The binder covers a patch on a response regulator transcription factor from Legionella. One side of the patch is a helix displaying alanines and leucines. The other is a loop carrying proline, phenylalanine and lysine, which runs into the start of another helix.

Target sequence: MKKIKLYIVDDNEAICDALFLLLNSVYKDQLELKIFNHPAHFLQQYSPEWDGCLIVDMNIPSMSGLELVQEIKSNPCKLKIFMMSGSAKESIINTQLNYGIDEFIEKPFKTDLFLEKITNLI

Starting design, a minibinder of 90 residues: SLFARGLAALLPYAVSEGEDAEDVADEAVEKASPEELADGLAAVYEKQGGSEEIREIIDRALDILARRSGRSPSEWKRLYEEALRRRRRQ

Predicted complex (target, then binder):
């Protein structure tokens, strides 16, 4: 049975808790979910063999989501990149899609749209 | 349900960030019962250790739910208090 592999990097524990509940409710035992509240912790564990979808917040104080993506994409990367932001403008979004970001959503978001976008990437 | 708890958890997040919480509330009211949402908010309160900050955020979330659902603020508060009592007995 193929697992749905999702990784979340967001320093906000409330959104991580909400996403944990939502994603587990939809994907259940198919889901392999790892949550990181710090980009450094993600990078410490990350391996180029990881596949699935990385859901990453753009606005992380220690290291922006874009900087994290640039770091892991310095070598071949199997992860699909789904960026979240509470402050992104449409013009910034268009620019970031050109830098290896596969999907984007503004927070707060409707759950139907979020789940649809995840399903399209996996 | 776990899905309803997830919907309920997004609302305090939106409130705490100063985001447009009304759209989050509209989806929550559309997709879950008031009882489920109240239970989800009670779960958020417990997970946050019952802090004064989360209590204020949840009070604001209940007010938004009242406005977006057409149910009175007192009914939402009653549902929430009942959910808290159920969870404390477990």
């Amino acid at each position: 049975m193929k697992k749905i592999k999702l990784y979340i990097v967001d320093d906000n524990e409330a959104i991580c808790d909400a996403l944990f509940l939502l994603l587990n409710s939809v994907y259940k035992d198919q889901l392999e979910l790892k949550i990181f509240n710090h980009p450094a912790h993600f990078l410490q564990q990350y391996s180029p063999e990881w596949d699935g979808c990385l859901i990453v917040d753009m606005n992380i104080p220690s290291m922006s989501g874009l900087e994290l993506v640039q770091e892991i994409k310095s070598n071949p990367c199997k992860l699909k990149i789904f960026m979240m932001s509470g402050s992104a403008k449409e013009s910034i979004i268009n620019t970031q899609l050109n830098y290896g970001i596969d999907e984007f959503i503004e927070k707060p978001f409707k759950t139907d749209l979020f789940l649809e976008k995840i399903t399209n990437l996996i | 349900s776990l899905f309803a708890r997830g919907l309920a958890a997004l609302l305090p997040y939106a409130v705490s960030e100063g985001e447009d919480a009304e759209d989050v509330a509209d989806e929550a009211v559309e997709k879950a019962s008031p009882e489920e949402l109240a239970d989800g908010l009670a779960a958020v309160y417990e997970k946050q250790g019952g802090s004064e900050e989360i209590r204020e955020i949840i009070d604001r979330a209940l007010d938004i739910l009242a406005r977006r659902s057409g149910r009175s603020p007192s009914e939402w508060k009653r549902l929430y208090e009942e959910a808290l009592r159920r969870r404390r007995r477990q």

All structures and binding outcomes here are computed predictions, and none comes from an experiment.

## Step 1: L10Q

Leu10, in the binder's first helix, rests against the target's Ala18 and Leu22. What happens if it becomes glutamine?

The variant is expected to be a weaker binder than the starting design, which remains the running best. It cannot be placed reliably on the target. A polar amide probably suits this hydrophobic patch less well than leucine.

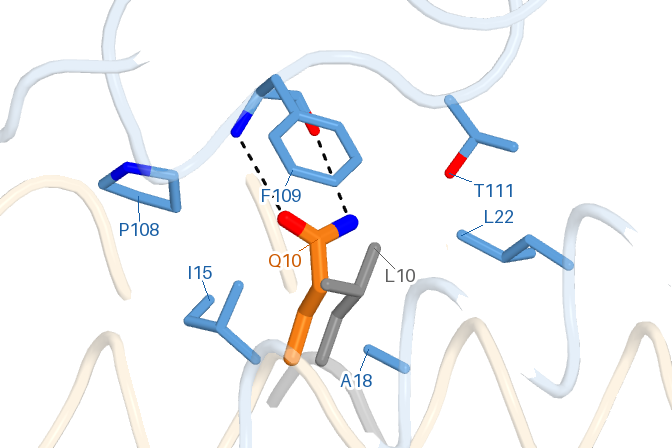
L10Q, with the old side chain in gray, the new one in orange, and target Ile15, Ala18, Leu22 and Phe109 among the residues in blue. These views use one predicted model apiece and draw its polar contacts as dashes; the text counts only contacts that most of the models share.

## Step 2: G6A

Gly6, a turn earlier in the same binder helix, only grazes the target's Ala18, Leu21 and Leu22. What does alanine do here?

It gives what is expected to be a stronger binder, and G6A is carried forward. Ala6 settles against target Leu21 and Leu22, while binder Leu7 eases away from target Thr111. The added methyl group likely fills a small hydrophobic gap, and alanine also favors a helix more than glycine does.

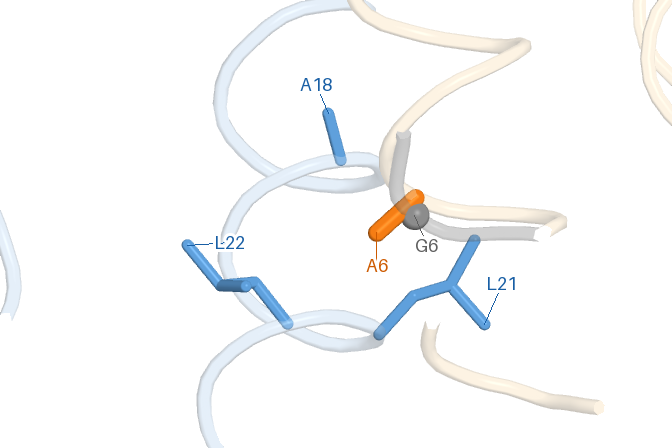
G6A beside target Ala18, Leu21 and Leu22.

## Step 3: D20I

Asp20, in the loop after the binder's first helix, has only a glancing contact with target Pro108. How does isoleucine fare?

A much weaker binder is expected, and no dependable bound arrangement emerges. So faint a contact does not explain the loss. Aspartate may help shape the loop, as it often does just before a helix.

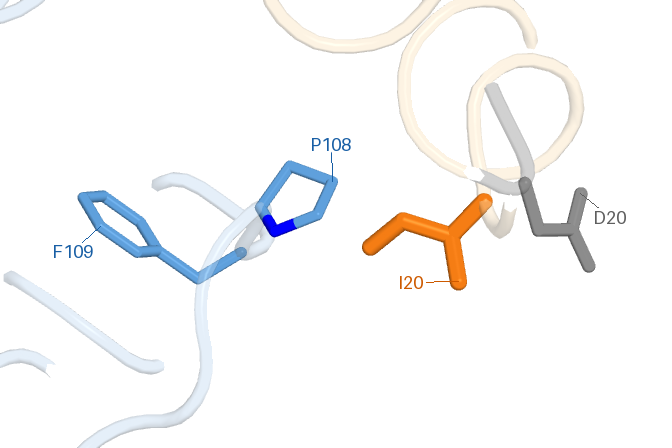
D20I near target Pro108 and Phe109.

## Step 4: D23E

In the binder's second helix, Asp23 lies against target Lys110. Does lengthening it to glutamate matter?

This design is expected to be a weaker binder than the running best. Glu23 still meets target Lys110 and carries the same charge, so the contacts leave the result unexplained.

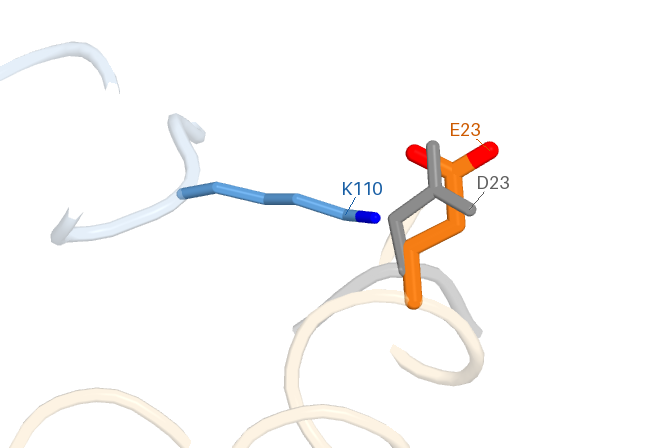
D23E beside target Lys110.

## Step 5: A9L

Ala9, in the binder's first helix, sits against target Ala18. What follows from putting leucine there?

The edit is expected to make a far weaker binder, with no trustworthy position on the target. The two helices probably approach too closely here to admit a larger side chain, even a hydrophobic one.

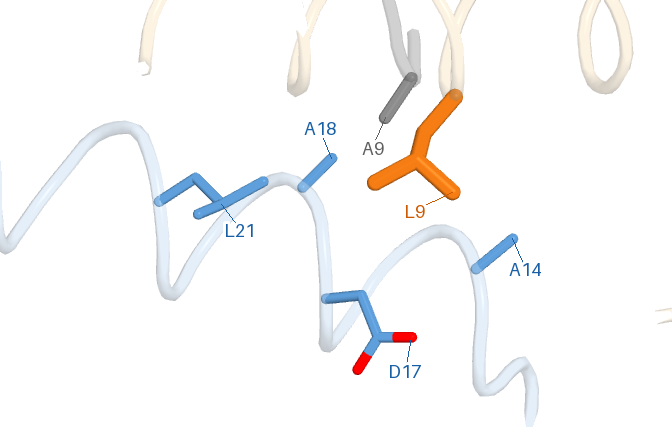
A9L with target Ala14, Asp17, Ala18 and Leu21.

## Step 6: L7S

In the running best, Leu7 of the first helix just brushes target Thr111. What if it becomes serine?

The result is expected to be a much weaker binder, and its placement is uncertain. The interface contacts offer little explanation. Leucine may help hold the binder's own helices together, a job that a small polar serine would do poorly.

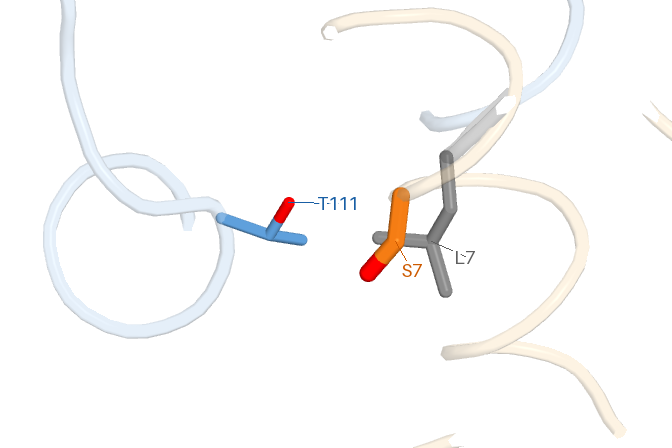
L7S near target Thr111.

## Step 7: L2Y

Leu2, at the start of the binder's first helix, nestles against target Leu21, Asn24 and Ser25. How does tyrosine compare?

With tyrosine, the design is expected to be a far weaker binder. No convincing complex is predicted. The long, rigid ring may fit badly in a site that accommodates leucine's compact branch.

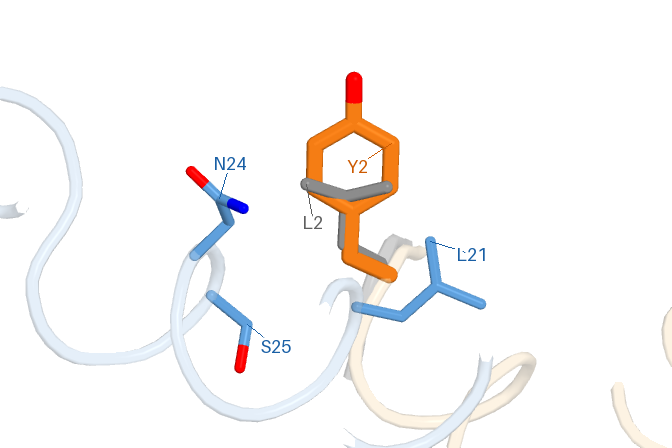
L2Y with target Leu21, Asn24 and Ser25.

## Step 8: E27K

Glu27, in the binder's second helix, lies against target Lys110 and Thr111. It hydrogen-bonds to Thr111 and to the target backbone at Thr111 and Asp112, although Asp112 shares its negative charge. What does reversing the charge with lysine do?

A far weaker binder is expected, without a reliable docking position. Lysine would remove the repulsion, but it cannot accept hydrogen bonds from backbone amides at the start of a target helix. Those bonds likely matter more.

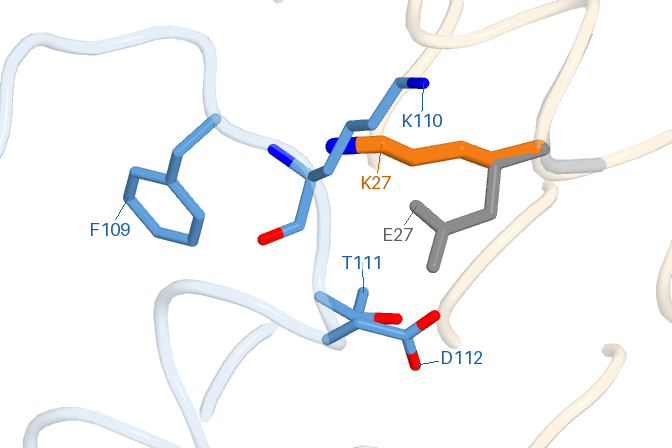
E27K laid onto the earlier design's pose, with target Phe109, Lys110, Thr111 and Asp112.

## Step 9: Q48R

Gln48, in the binder's third helix, scarcely reaches target Ala14. What comes of changing it to arginine?

The variant is expected to be a stronger binder, so Q48R joins G6A in the running best. Arg48 makes the same marginal contact, which does not account for the gain. Longer-range attraction to the target's Glu13 and Asp17 is one possibility.

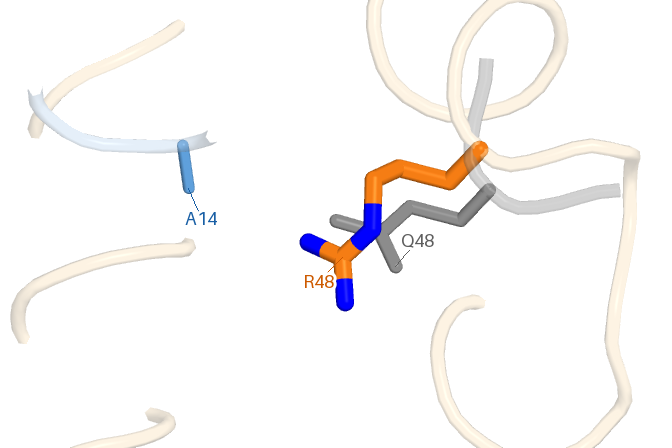
Q48R near target Ala14.

## Step 10: E27D

Binder Glu27 still leans on target Lys110 and Thr111 and hydrogen-bonds to Thr111 and the backbone of Asp112. What happens with aspartate, a shorter acid?

Shortening it is expected to give a weaker binder. Asp27 keeps the contact with target Lys110 and the hydrogen bonds to Thr111, but loses the packing against Thr111 and the bond to Asp112's backbone, while staying near that residue's negative charge. Together with E27K, this suggests that both charge and reach count.

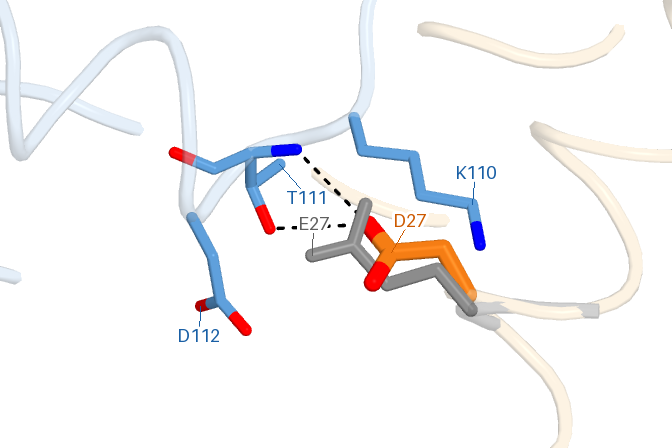
E27D with target Lys110, Thr111 and Asp112.

## Step 11: L2D

Binder Leu2 covers target Leu21, Asn24 and Ser25. What is the effect of aspartate in its place?

This variant is expected to be a much weaker binder. Asp2 only skims target Leu21 and Ser25, and binder Arg5 loses its contact with Leu21. A short, charged side chain probably cannot cover the target's leucine. Since tyrosine also fares badly, the site seems to need both hydrophobicity and a suitable shape.

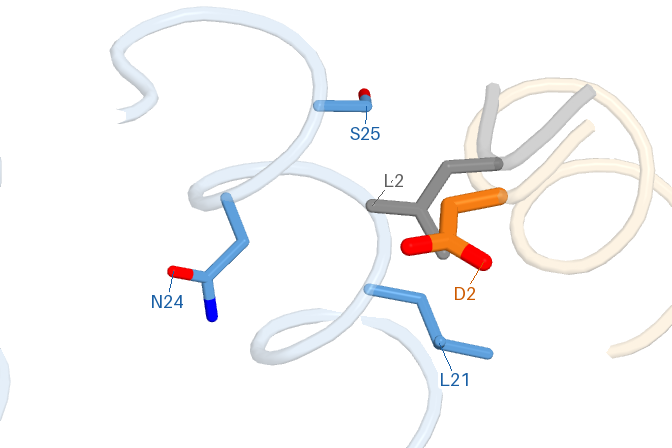
L2D with target Leu21, Asn24 and Ser25.

## Step 12: A9R

Binder Ala9 touches target Ala18, whose neighbor in the chain is Asp17. How does arginine do at this position?

It is expected to make a far weaker binder, and the prediction yields no clear bound arrangement. Any attraction to target Asp17 seems insufficient. As with leucine, lack of room is the likely cause.

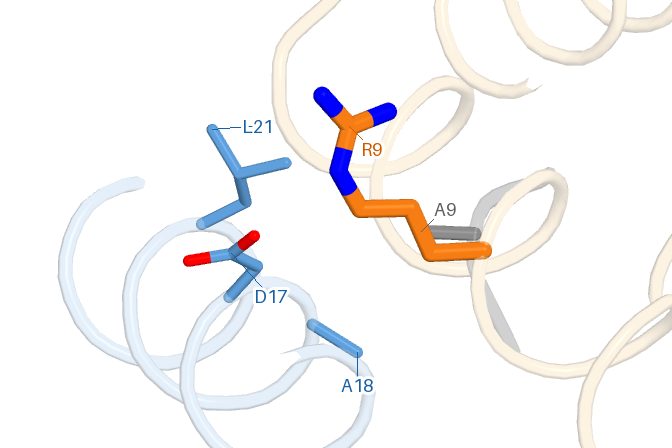
A9R with target Asp17, Ala18 and Leu21.

## Step 13: Y13Q

Tyr13, in the binder's first helix, lies among target Asn12, Ala14, Ile15 and Lys107, and hydrogen-bonds to that lysine. What if glutamine takes over?

The expectation is a much weaker binder, with no dependable placement. Glutamine can form hydrogen bonds, but it probably cannot replace the broad packing surface of the ring.

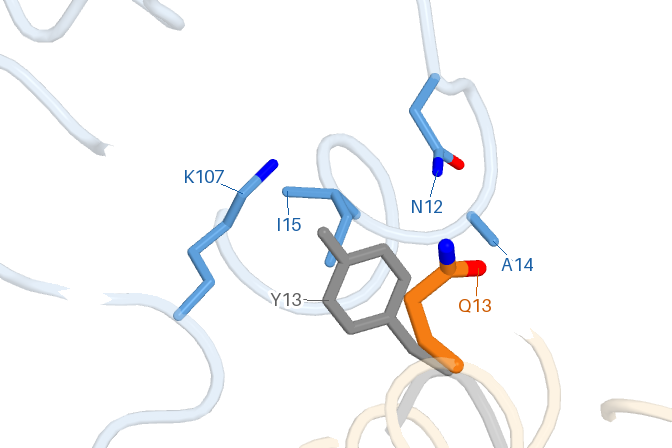
Y13Q among target Asn12, Ala14, Ile15 and Lys107.

## Step 14: Y13R

The running best retains Tyr13, in contact with target Asn12, Ala14, Ile15 and Lys107. What does the longer arginine do there?

This design, too, is expected to be a far weaker binder, and its position on the target is unresolved. Arginine would bring a positive charge close to target Lys107. Both replacements remove the aromatic ring, which is the simplest shared explanation.

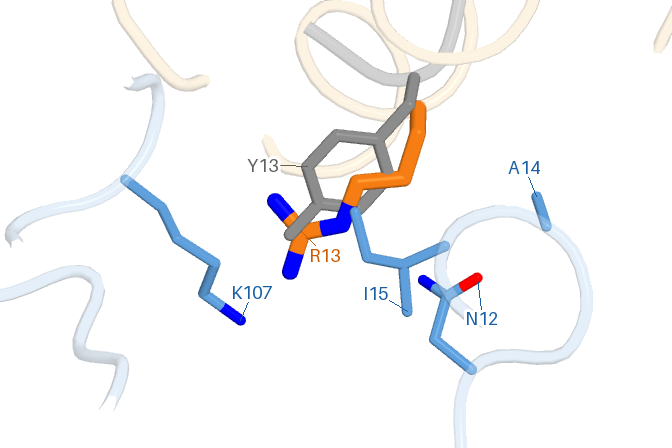
Y13R among target Asn12, Ala14, Ile15 and Lys107.

## Step 15: E19Q

Glu19, in the loop between the binder's first two helices, rests on target Pro108. Does neutral glutamine change anything?

The variant is expected to be about as strong a binder as the running best, and the edit is not kept. Gln19 rests on the same proline, so this contact apparently does not depend on charge.

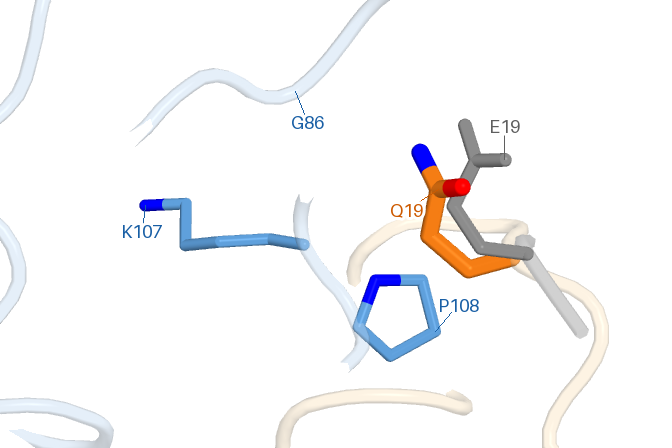
E19Q with target Gly86, Lys107 and Pro108.

## Step 16: A6R

Binder Ala6, introduced in step 2, sits against target Leu21 and Leu22. What happens when it becomes arginine?

A much weaker binder is expected, and no reliable complex emerges. A long, charged side chain is probably hard to house in this narrow hydrophobic space.

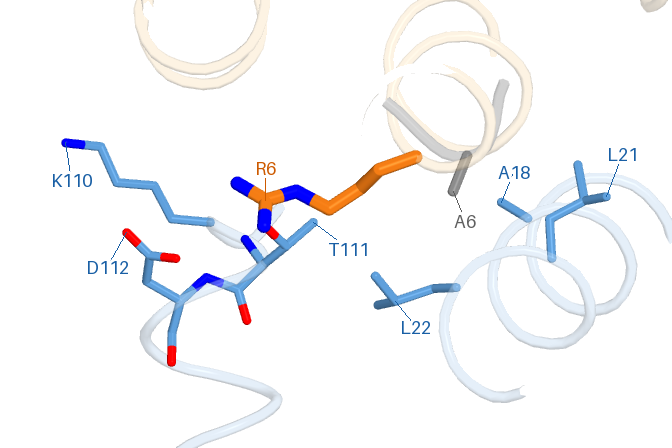
A6R laid onto the earlier design's pose, with target Ala18, Leu21, Leu22, Lys110, Thr111 and Asp112.

## Step 17: A6V

How does valine, a modestly larger hydrophobic residue, fare in place of binder Ala6 against target Leu21 and Leu22?

Valine is also expected to give a far weaker binder, with no well-defined place on the target. Its branch may crowd the interface, and it suits helices less well. With glycine, valine and arginine all behind alanine, the space seems to fit a single methyl group.

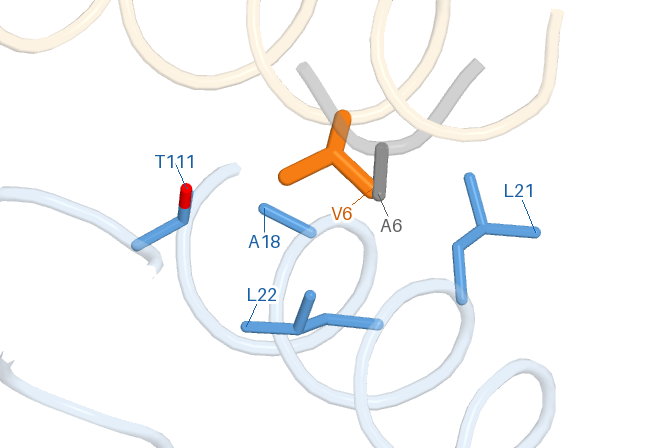
A6V with target Ala18, Leu21, Leu22 and Thr111.

## Step 18: P12Y

Pro12 lies within the binder's first helix and has no consistent contact with the target. What does tyrosine do here?

The design is expected to be a much stronger binder, and P12Y is carried forward with G6A and Q48R. Tyr12 lies against target Ala14, and binder Leu10 gains a contact with target Phe109. The ring adds packing surface, while removing proline restores a backbone amide that may steady the helix. This one edit cannot separate the two effects.

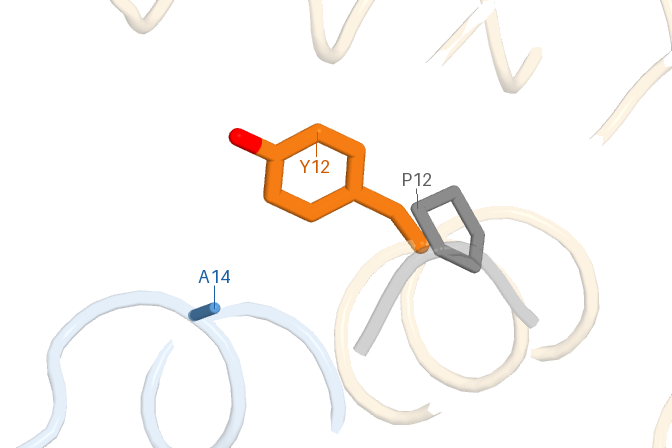
P12Y beside target Ala14.

## Step 19: E17D

Glu17, at the end of the binder's first helix, hydrogen-bonds to target Asn12. What follows from shortening it to aspartate?

Neither a stronger nor a weaker binder is expected, so the running best keeps glutamate. The new aspartate makes no lasting contact with the target, and binder Leu10 loses its contact with target Phe109. Neither lost interaction seems essential.

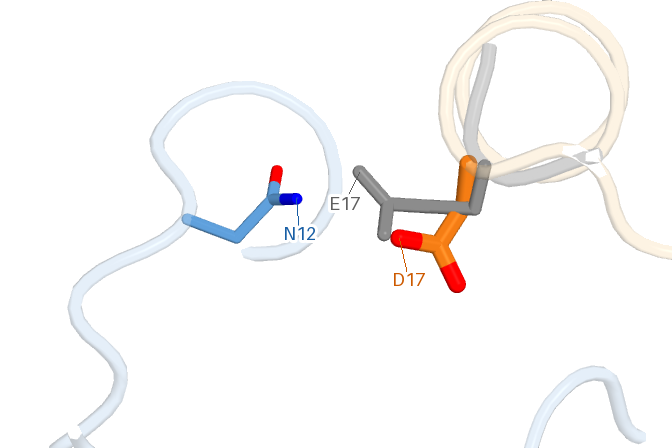
E17D near target Asn12.

## The best design

The overall best is G6A+Q48R+P12Y. It is expected to be a far stronger binder than the starting design, and its interface is predicted with confidence.

Final sequence: SLFARALAALLYYAVSEGEDAEDVADEAVEKASPEELADGLAAVYEKRGGSEEIREIIDRALDILARRSGRSPSEWKRLYEEALRRRRRQ

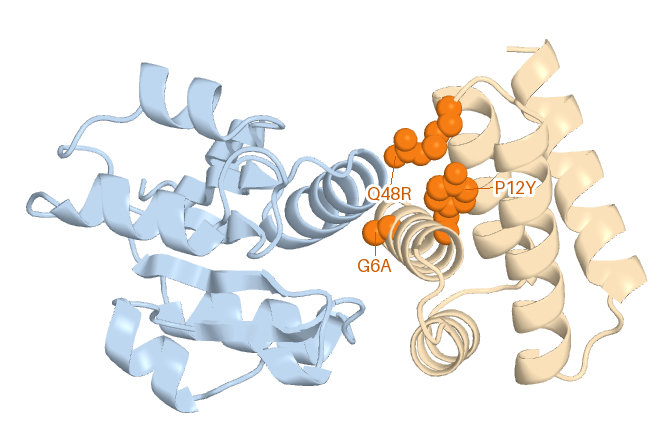
The whole final complex, with the target in pale blue, the binder in pale orange, and the side chains changed by G6A+Q48R+P12Y as orange spheres.

## What this target wants from a binder

The predictions favor a first helix that fits closely against the target's Ala18, Leu21 and Leu22, with alanine at binder positions 6 and 9 and leucine at positions 2 and 10. Further along, they favor tyrosine over proline at position 12, and tyrosine at position 13 to pack around target Ile15 and hydrogen-bond to target Lys107. On the second helix, they prefer glutamate at position 27, long enough to reach the target backbone where the helix at Thr111 begins.

They also favor binder Arg48, Leu7, Asp20 and Asp23 over the alternatives tried, for reasons the contacts do not reveal. Binder positions 17 and 19 tolerate the conservative edits made there.

Predicted binding suffers from bulk at binder positions 6 and 9, a polar amide at 10, tyrosine or aspartate at 2, loss of the ring at 13, and a shorter or positive side chain at 27. These are the interface changes to avoid.